User: The target is an antibiotic biosynthesis monooxygenase from Chloroflexota: MNICVVSTFEGDVEEFMSMVAEFDEEINEAASAIEFGVVNTNKEGLSKIITIANITNEERFQEIMSSPKMVAWDKAHNNKDDIYSIEKIG

The starting design is a 68-residue minibinder: QPLPDGQVSIRELTAFMEANGPEEDIPLPDGEDAPSPTFTFTDSQGREFLVRRLNPAEFRRWLRERRQ

Backbone model:
Amino acid sequence: MNICVVSTFEGDVEEFMSMVAEFDEEINEAASAIEFGVVNTNKEGLSKIITIANITNEERFQEIMSSPKMVAWDKAHNNKDDIYSIEKIG
Amino acid sequence: QPLPDGQVSIRELTAFMEANGPEEDIPLPDGEDAPSPTFTFTDSQGREFLVRRLNPAEFRRWLRERRQ
Repeated sequence: MNICVVSTFEGDVEEFMSMVAEFDEEINEAASAIEFGVVNTNKEGLSKIITIANITNEERFQEIMSSPKMVAWDKAHNNKDDIYSIEKIG
Repeated sequence: QPLPDGQVSIRELTAFMEANGPEEDIPLPDGEDAPSPTFTFTDSQGREFLVRRLNPAEFRRWLRERRQ
């Protein structure tokens, strides 16, 4: 795994996972692995999901992230992404 | 279950992030030369990972460097 994206958005986890499922084929072309974790918030209607992935095709990843469906979903849910790189030490 | 070397446990990372609180409310500095907030995550197998928060310019550079 080489990337971590922390997504905070207005909606529930099912809505997020339904949106991700629309990109299953594209995600499989961009990453060799992807996993999701749910972080509890103290606020109803606000969800936080951690996505970790091993990006293998940067161009395909950029196409997914900038796609009209992704951009529209982000706007509709006021989604905020914080992006982290992951590097093994030692 | 033990993970292969270099694999990150989503369960352990999620618990770490929940316990330490998110830093996303803190504005990132602009540009590729700005210091990026980082933290070290140690998994239950004793493996250490450097986790670095990236602003948009740093993220684009990080993606380009992977293509090398």

Where does it sit?

Reply: The binder's second strand pairs with the target's strand from Ile83 to Ile89. Its first helix covers the target's sheet around Ile50, and its second lies by target Ile3 and Phe61. None of these binders has been made or tested; structures and outcomes alike are predictions.

User: Binder Glu23, in a loop, has no lasting target contact. Would p.Glu23Leu hurt the binder's grip?

Reply: No, predicted binding holds steady. Leucine reaches target Tyr84 while binder Phe39 leaves it, perhaps an even trade. The start remains the running best.

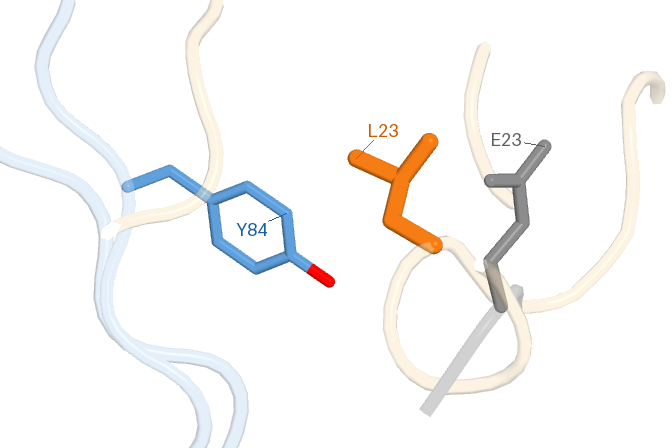
Binder edit p.Glu23Leu, with the old side chain gray, the new one orange and target Tyr84 blue. The close-ups each come from a single predicted structure, whose polar contacts are dashed; only those that persist from model to model count as bonds in the text.

User: Neighboring Pro22 grazes target Lys48. Is p.Pro22Met worse at binding than the running best?

Reply: No, it is predicted to be better, and it carries forward. Methionine rests against target Tyr84, and binder Met17 gains target Cys4 and Val6. Fuller nonpolar coverage of the sheet probably helps.

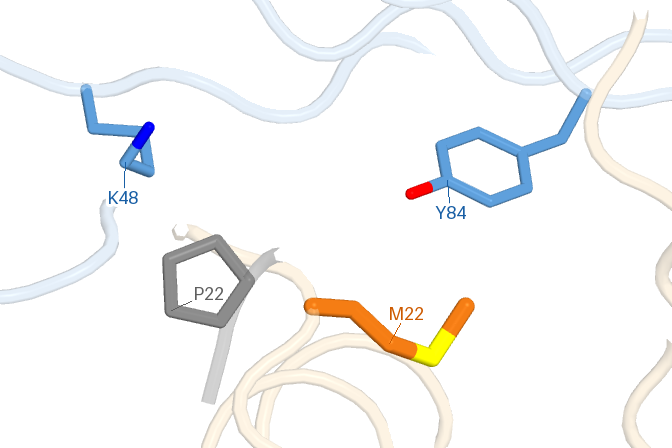
Edit p.Pro22Met with target Lys48 and Tyr84.

User: Val51, on the binder's second strand, touches target Tyr84. Does p.Val51Leu gain or lose affinity?

Reply: Neither; modelled affinity is conserved, so valine stays. Leucine adds target Cys4 and Ile86, but binder Met17 and Met22 lose their packing against target Tyr84, which may cancel the gain.

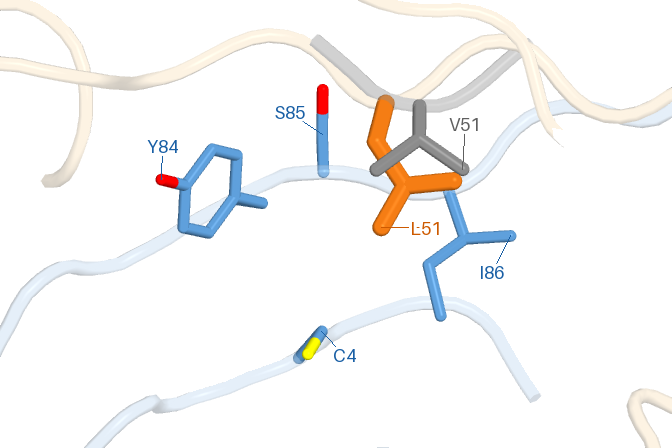
Edit p.Val51Leu with target Cys4, Tyr84 and Ile86.

User: Binder Val8 touches target Met1 and Ile52, binder Phe49 lies along target Ile86 to Lys88, and binder Arg66 brushes target Asn2 and Ile55. What's the effect of combining p.Val8Trp, p.Phe49Glu and p.Arg66Tyr?

Reply: Negative, and strongly so in the prediction. The binder cannot be placed reliably, so contacts offer no explanation. Swapping an aromatic ring for a charge on the pairing strand could be costly, but this step isolates no edit.

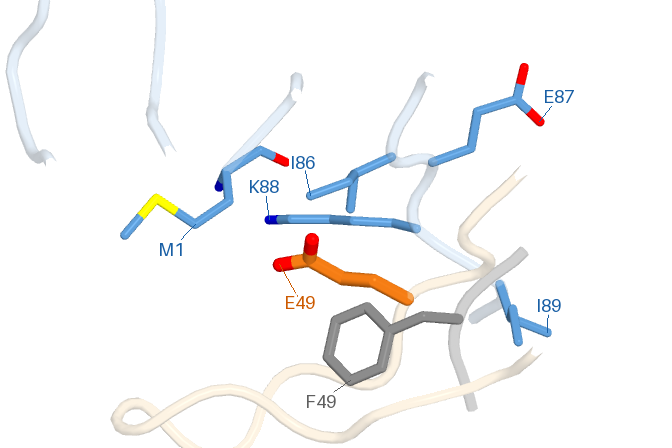
Edit p.Phe49Glu with target Met1 and Ile86 to Ile89.

User: Binder Glu18 meets target Val39 and Asn40, binder Arg52 pairs with target Ser85, and binder Arg53 forms a salt bridge with target Asp82. Do p.Glu18Arg, p.Arg52Met and p.Arg53Met together hurt or help?

Reply: They hurt predicted binding. Strand pairing survives, but the salt bridge and the hydrogen bond to target Asn40 disappear, and binder Arg18 only skims target Val39. Any of these losses might contribute.

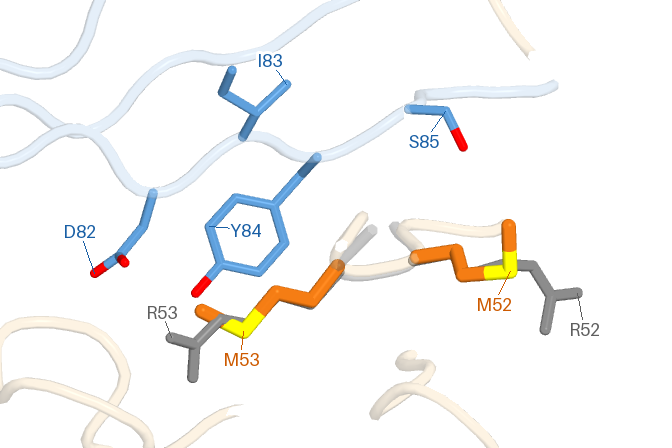
Edits p.Arg52Met and p.Arg53Met with target Asp82 to Ser85.

User: Binder Leu54, just past the strand, bonds to the backbone of target Ile83 and touches target Ser85. True or false: p.Leu54Phe would cost some binding.

Reply: True, binding is predicted to drop. The ring adds target Ile83 and Tyr84 as packing partners, but binder Met17 loses target Cys4 and Tyr84. Its bulk may disturb the neighboring fit.

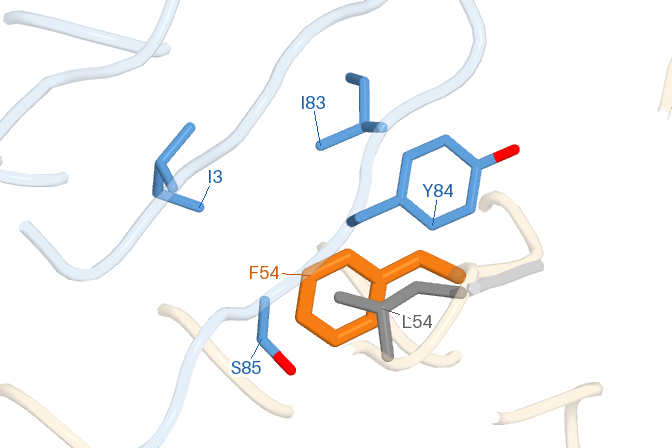
Edit p.Leu54Phe with target Ile3 and Ile83 to Ser85.

User: With Met22 in place, binder Glu23 touches target Lys48 and bonds to it through its backbone. Would p.Glu23Leu hurt the grip now?

Reply: No, it improves the predicted grip and joins the running best. Leucine keeps that bond and settles against target Val6 and Val39. The same edit is neutral beside Pro22, so Met22 probably lets the binder's loop reach this nonpolar patch.

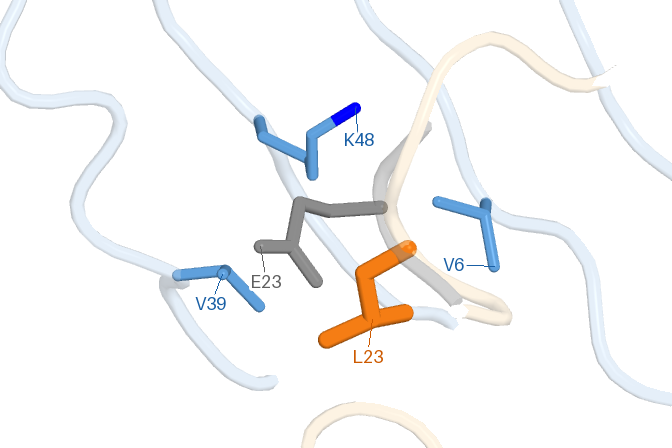
Edit p.Glu23Leu with target Val6, Val39 and Lys48.

User: Binder Arg53 lies against target Tyr84, alongside its salt bridge to target Asp82. Is p.Arg53Tyr worse at binding?

Reply: No, the predictions are comparable, and arginine stays. Tyrosine contacts both target residues, suggesting that the charge is dispensable when a ring supplies packing.

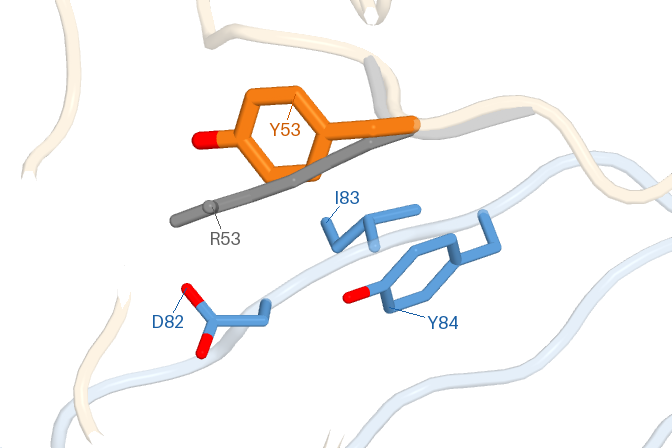
Edit p.Arg53Tyr with target Asp82, Ile83 and Tyr84.

User: Binder loop residue Gln7 only grazes target Met1 and Glu35. Does p.Gln7Phe gain or lose affinity?

Reply: Neither, as computed, so it is not kept. Phenylalanine contacts target Met1 and Ala33, but binder Val8 slips off target Ile52, possibly offsetting that.

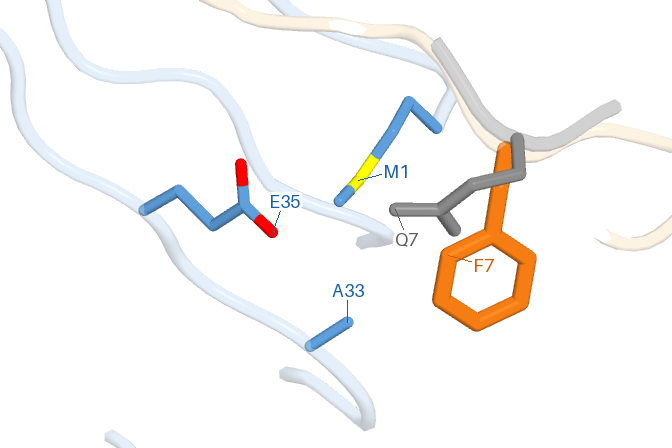
Edit p.Gln7Phe with target Met1, Ala33 and Glu35.

User: In the binder's first helix, Ile10 covers target Glu35, Phe36, Ile50 and Ile52, while Leu13 meets target Cys4. Binder Leu54 still adjoins target Ile83 and Ser85. What's the effect of p.Ile10Val, p.Leu13Ala and p.Leu54Ile?

Reply: Negative, by a wide predicted margin. Val10 loses target Phe36 and Ile50, Ala13 loses target Cys4, and Ile54 spreads over target Ile83 to Ser85. The smaller side chains plausibly leave gaps under the helix, though the edit at 54 may share the blame.

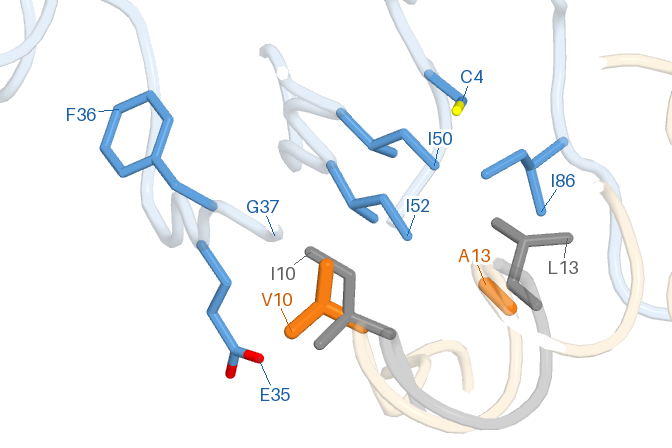
Edits p.Ile10Val and p.Leu13Ala with target Cys4, Phe36, Ile50 and Ile52.

User: Binder Leu50 pairs backbones with target Glu87 and touches target Ile89. Does p.Leu50Pro hurt or help?

Reply: It hurts modelled binding. Proline contacts target Glu87 to Ile89, but the backbone pairing at this position is gone. The likely reason is that proline has no amide hydrogen to donate and fits strands poorly.

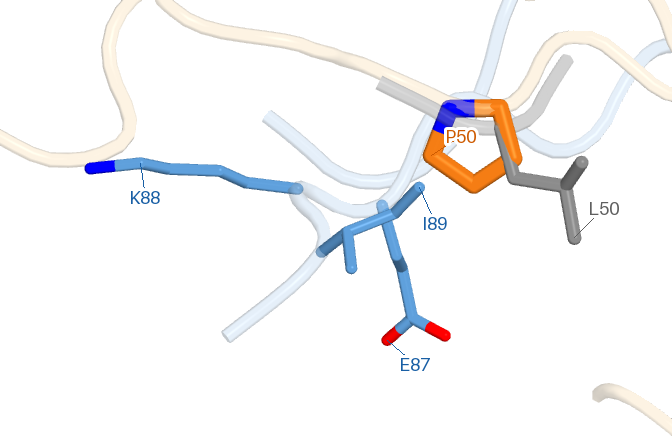
Edit p.Leu50Pro with target Glu87, Lys88 and Ile89.

User: Pro56, in the binder's second helix, makes no consistent target contact. True or false: p.Pro56Asp would cost some binding.

Reply: False; predicted binding is retained. Aspartate also stays clear of the target, which probably explains the tie. The running best is unchanged.

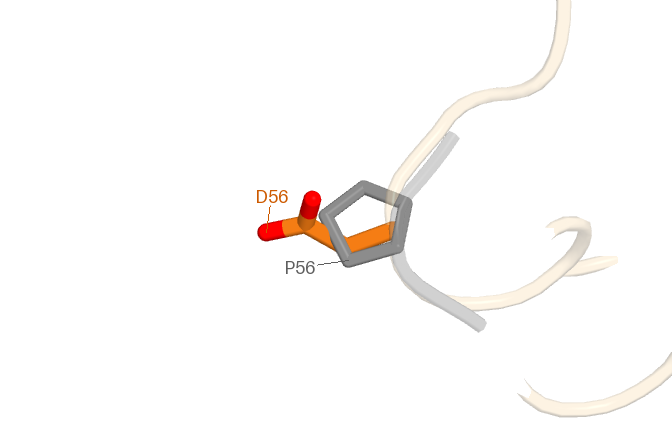
Edit p.Pro56Asp, with no target residue near enough to draw.

User: Met17, in the binder's first helix, sits against target Cys4 and Tyr84. Would p.Met17Asp hurt the grip?

Reply: Yes, it is expected to weaken binding. Aspartate gives up both contacts, instead touching target Ile50 and forming a salt bridge with target Lys48. Binder Leu23 loses target Val39 and Lys48. A short, charged group seems ill suited to this largely nonpolar patch.

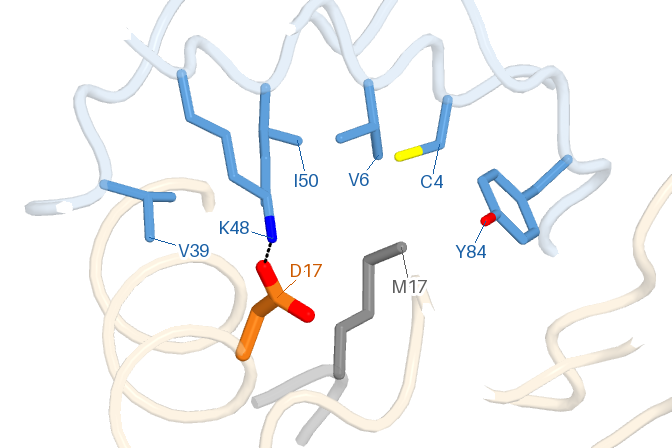
Edit p.Met17Asp with target Cys4, Lys48, Ile50 and Tyr84.

User: Binder Gly6 pairs with target Met1, binder Thr14 touches target Ile50, and binder Leu23 meets target Val6, Val39 and Lys48. Is a variant with p.Gly6Met, p.Thr14Ile and p.Leu23Gln worse at binding?

Reply: Yes, it is predicted to be worse. Met6 keeps the backbone bond and Ile14 adds target Gly37 and Val39, but Gln23 finds no stable partner. Losing the leucine is a plausible cause, though this step cannot separate the edits.

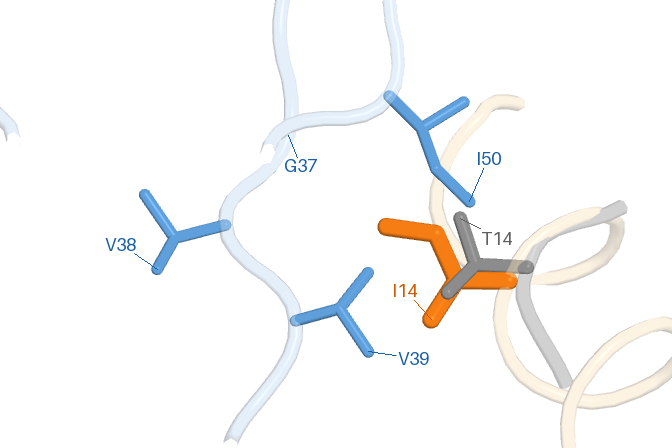
Edit p.Thr14Ile with target Gly37, Val39 and Ile50.

User: Binder Glu48, Arg52 and Leu54 pair with target Ile89, Ser85 and Ile83, respectively. Do p.Glu48Gln, p.Arg52Gln and p.Leu54Lys together gain or lose affinity?

Reply: Neither; computed affinity is conserved, and the running best stands. All these pairings persist, probably because they rely on the backbone, which the new side chains leave available.

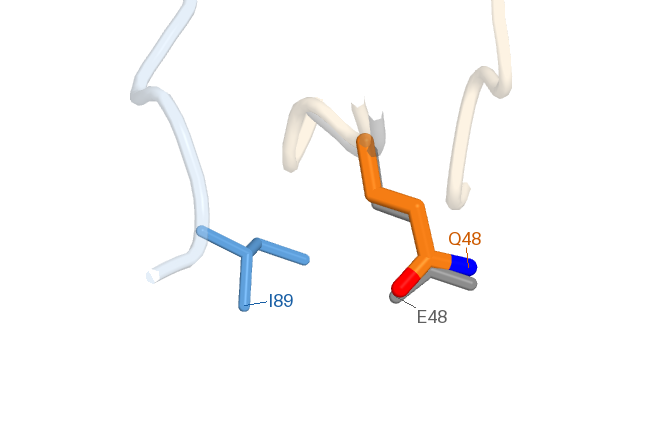
Edit p.Glu48Gln with target Ile89.

User: Binder Val8 touches target Met1 and Ile52, and binder Glu48 lies against target Ile89. Phe39, on the binder's first strand, now lacks a regular partner. What's the effect of p.Val8Ile, p.Phe39Trp and p.Glu48Ala?

Reply: Positive, as predicted, and all three carry forward. Ile8 trades target Ile52 for Ile86, Trp39 reaches target Tyr84, and Ala48 keeps its hold on target Ile89. Larger nonpolar groups at 8 and 39 may fill the interface better, but no single edit can take the credit.

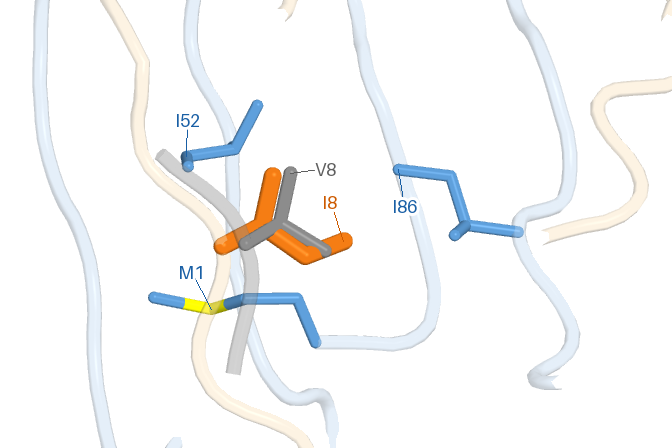
Edit p.Val8Ile with target Met1, Ile52 and Ile86.

User: The binder's own Glu58, in its second helix, has no persistent target contact. Does p.Glu58Gln hurt or help?

Reply: It helps predicted binding and is kept. Glutamine makes no lasting contact either, while binder Trp62 gains target Ile55 and binder Leu54 loses target Ser85. The contacts do not clearly explain the gain.

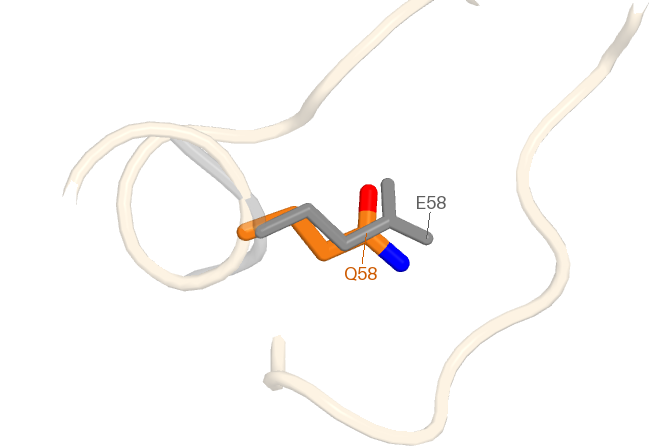
Edit p.Glu58Gln, with no target residue near enough to draw.

User: Binder Val51 still rests on target Tyr84. True or false: p.Val51Ile would cost some binding.

Reply: False; modelled binding is retained, and valine stays. Isoleucine adds target Ile86, but as with leucine, the extra size seems to bring no net benefit.

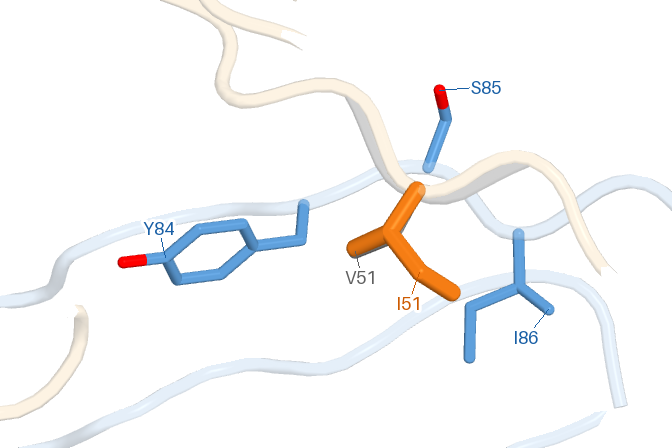
Edit p.Val51Ile with target Tyr84, Ser85 and Ile86.

User: Which design is best overall?

Reply: The one carrying p.Val8Ile, p.Pro22Met, p.Glu23Leu, p.Phe39Trp, p.Glu48Ala and p.Glu58Gln. It is predicted to bind far better than the start, with a confidently modelled interface.

Its sequence is: QPLPDGQISIRELTAFMEANGMLEDIPLPDGEDAPSPTWTFTDSQGRAFLVRRLNPAQFRRWLRERRQ

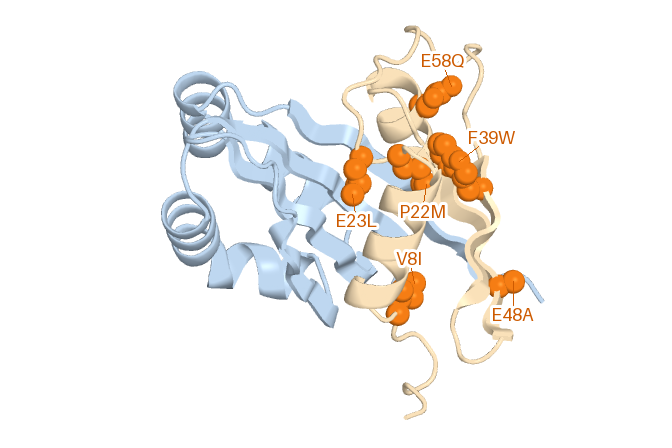
The final complex, with the target pale blue, the binder pale orange and side chains that differ from the start as orange spheres.

User: What does this target want from a binder?

Reply: The predictions favor an intact pairing strand, with binder positions 48, 50, 52 and 54 bonded to the backbone of target Ile89, Glu87, Ser85 and Ile83. Several side chains there can vary, as can those at binder 51 and 53.

They also favor nonpolar cover for the target's sheet: aliphatic side chains at binder 8, 10, 13 and 23, with binder Met17, Met22 and Trp39 gathered around target Tyr84. Aromatic binder Phe49 lies along the target's strand, while binder Phe59 and Trp62 cover target Ile3. At binder 58, glutamine is preferred to glutamate.

They disfavor binder Pro50, Asp17 and Phe54. With less certainty, since the edits come in groups, they also argue against shrinking binder 10 and 13, placing a charge at 49, or making 23 polar.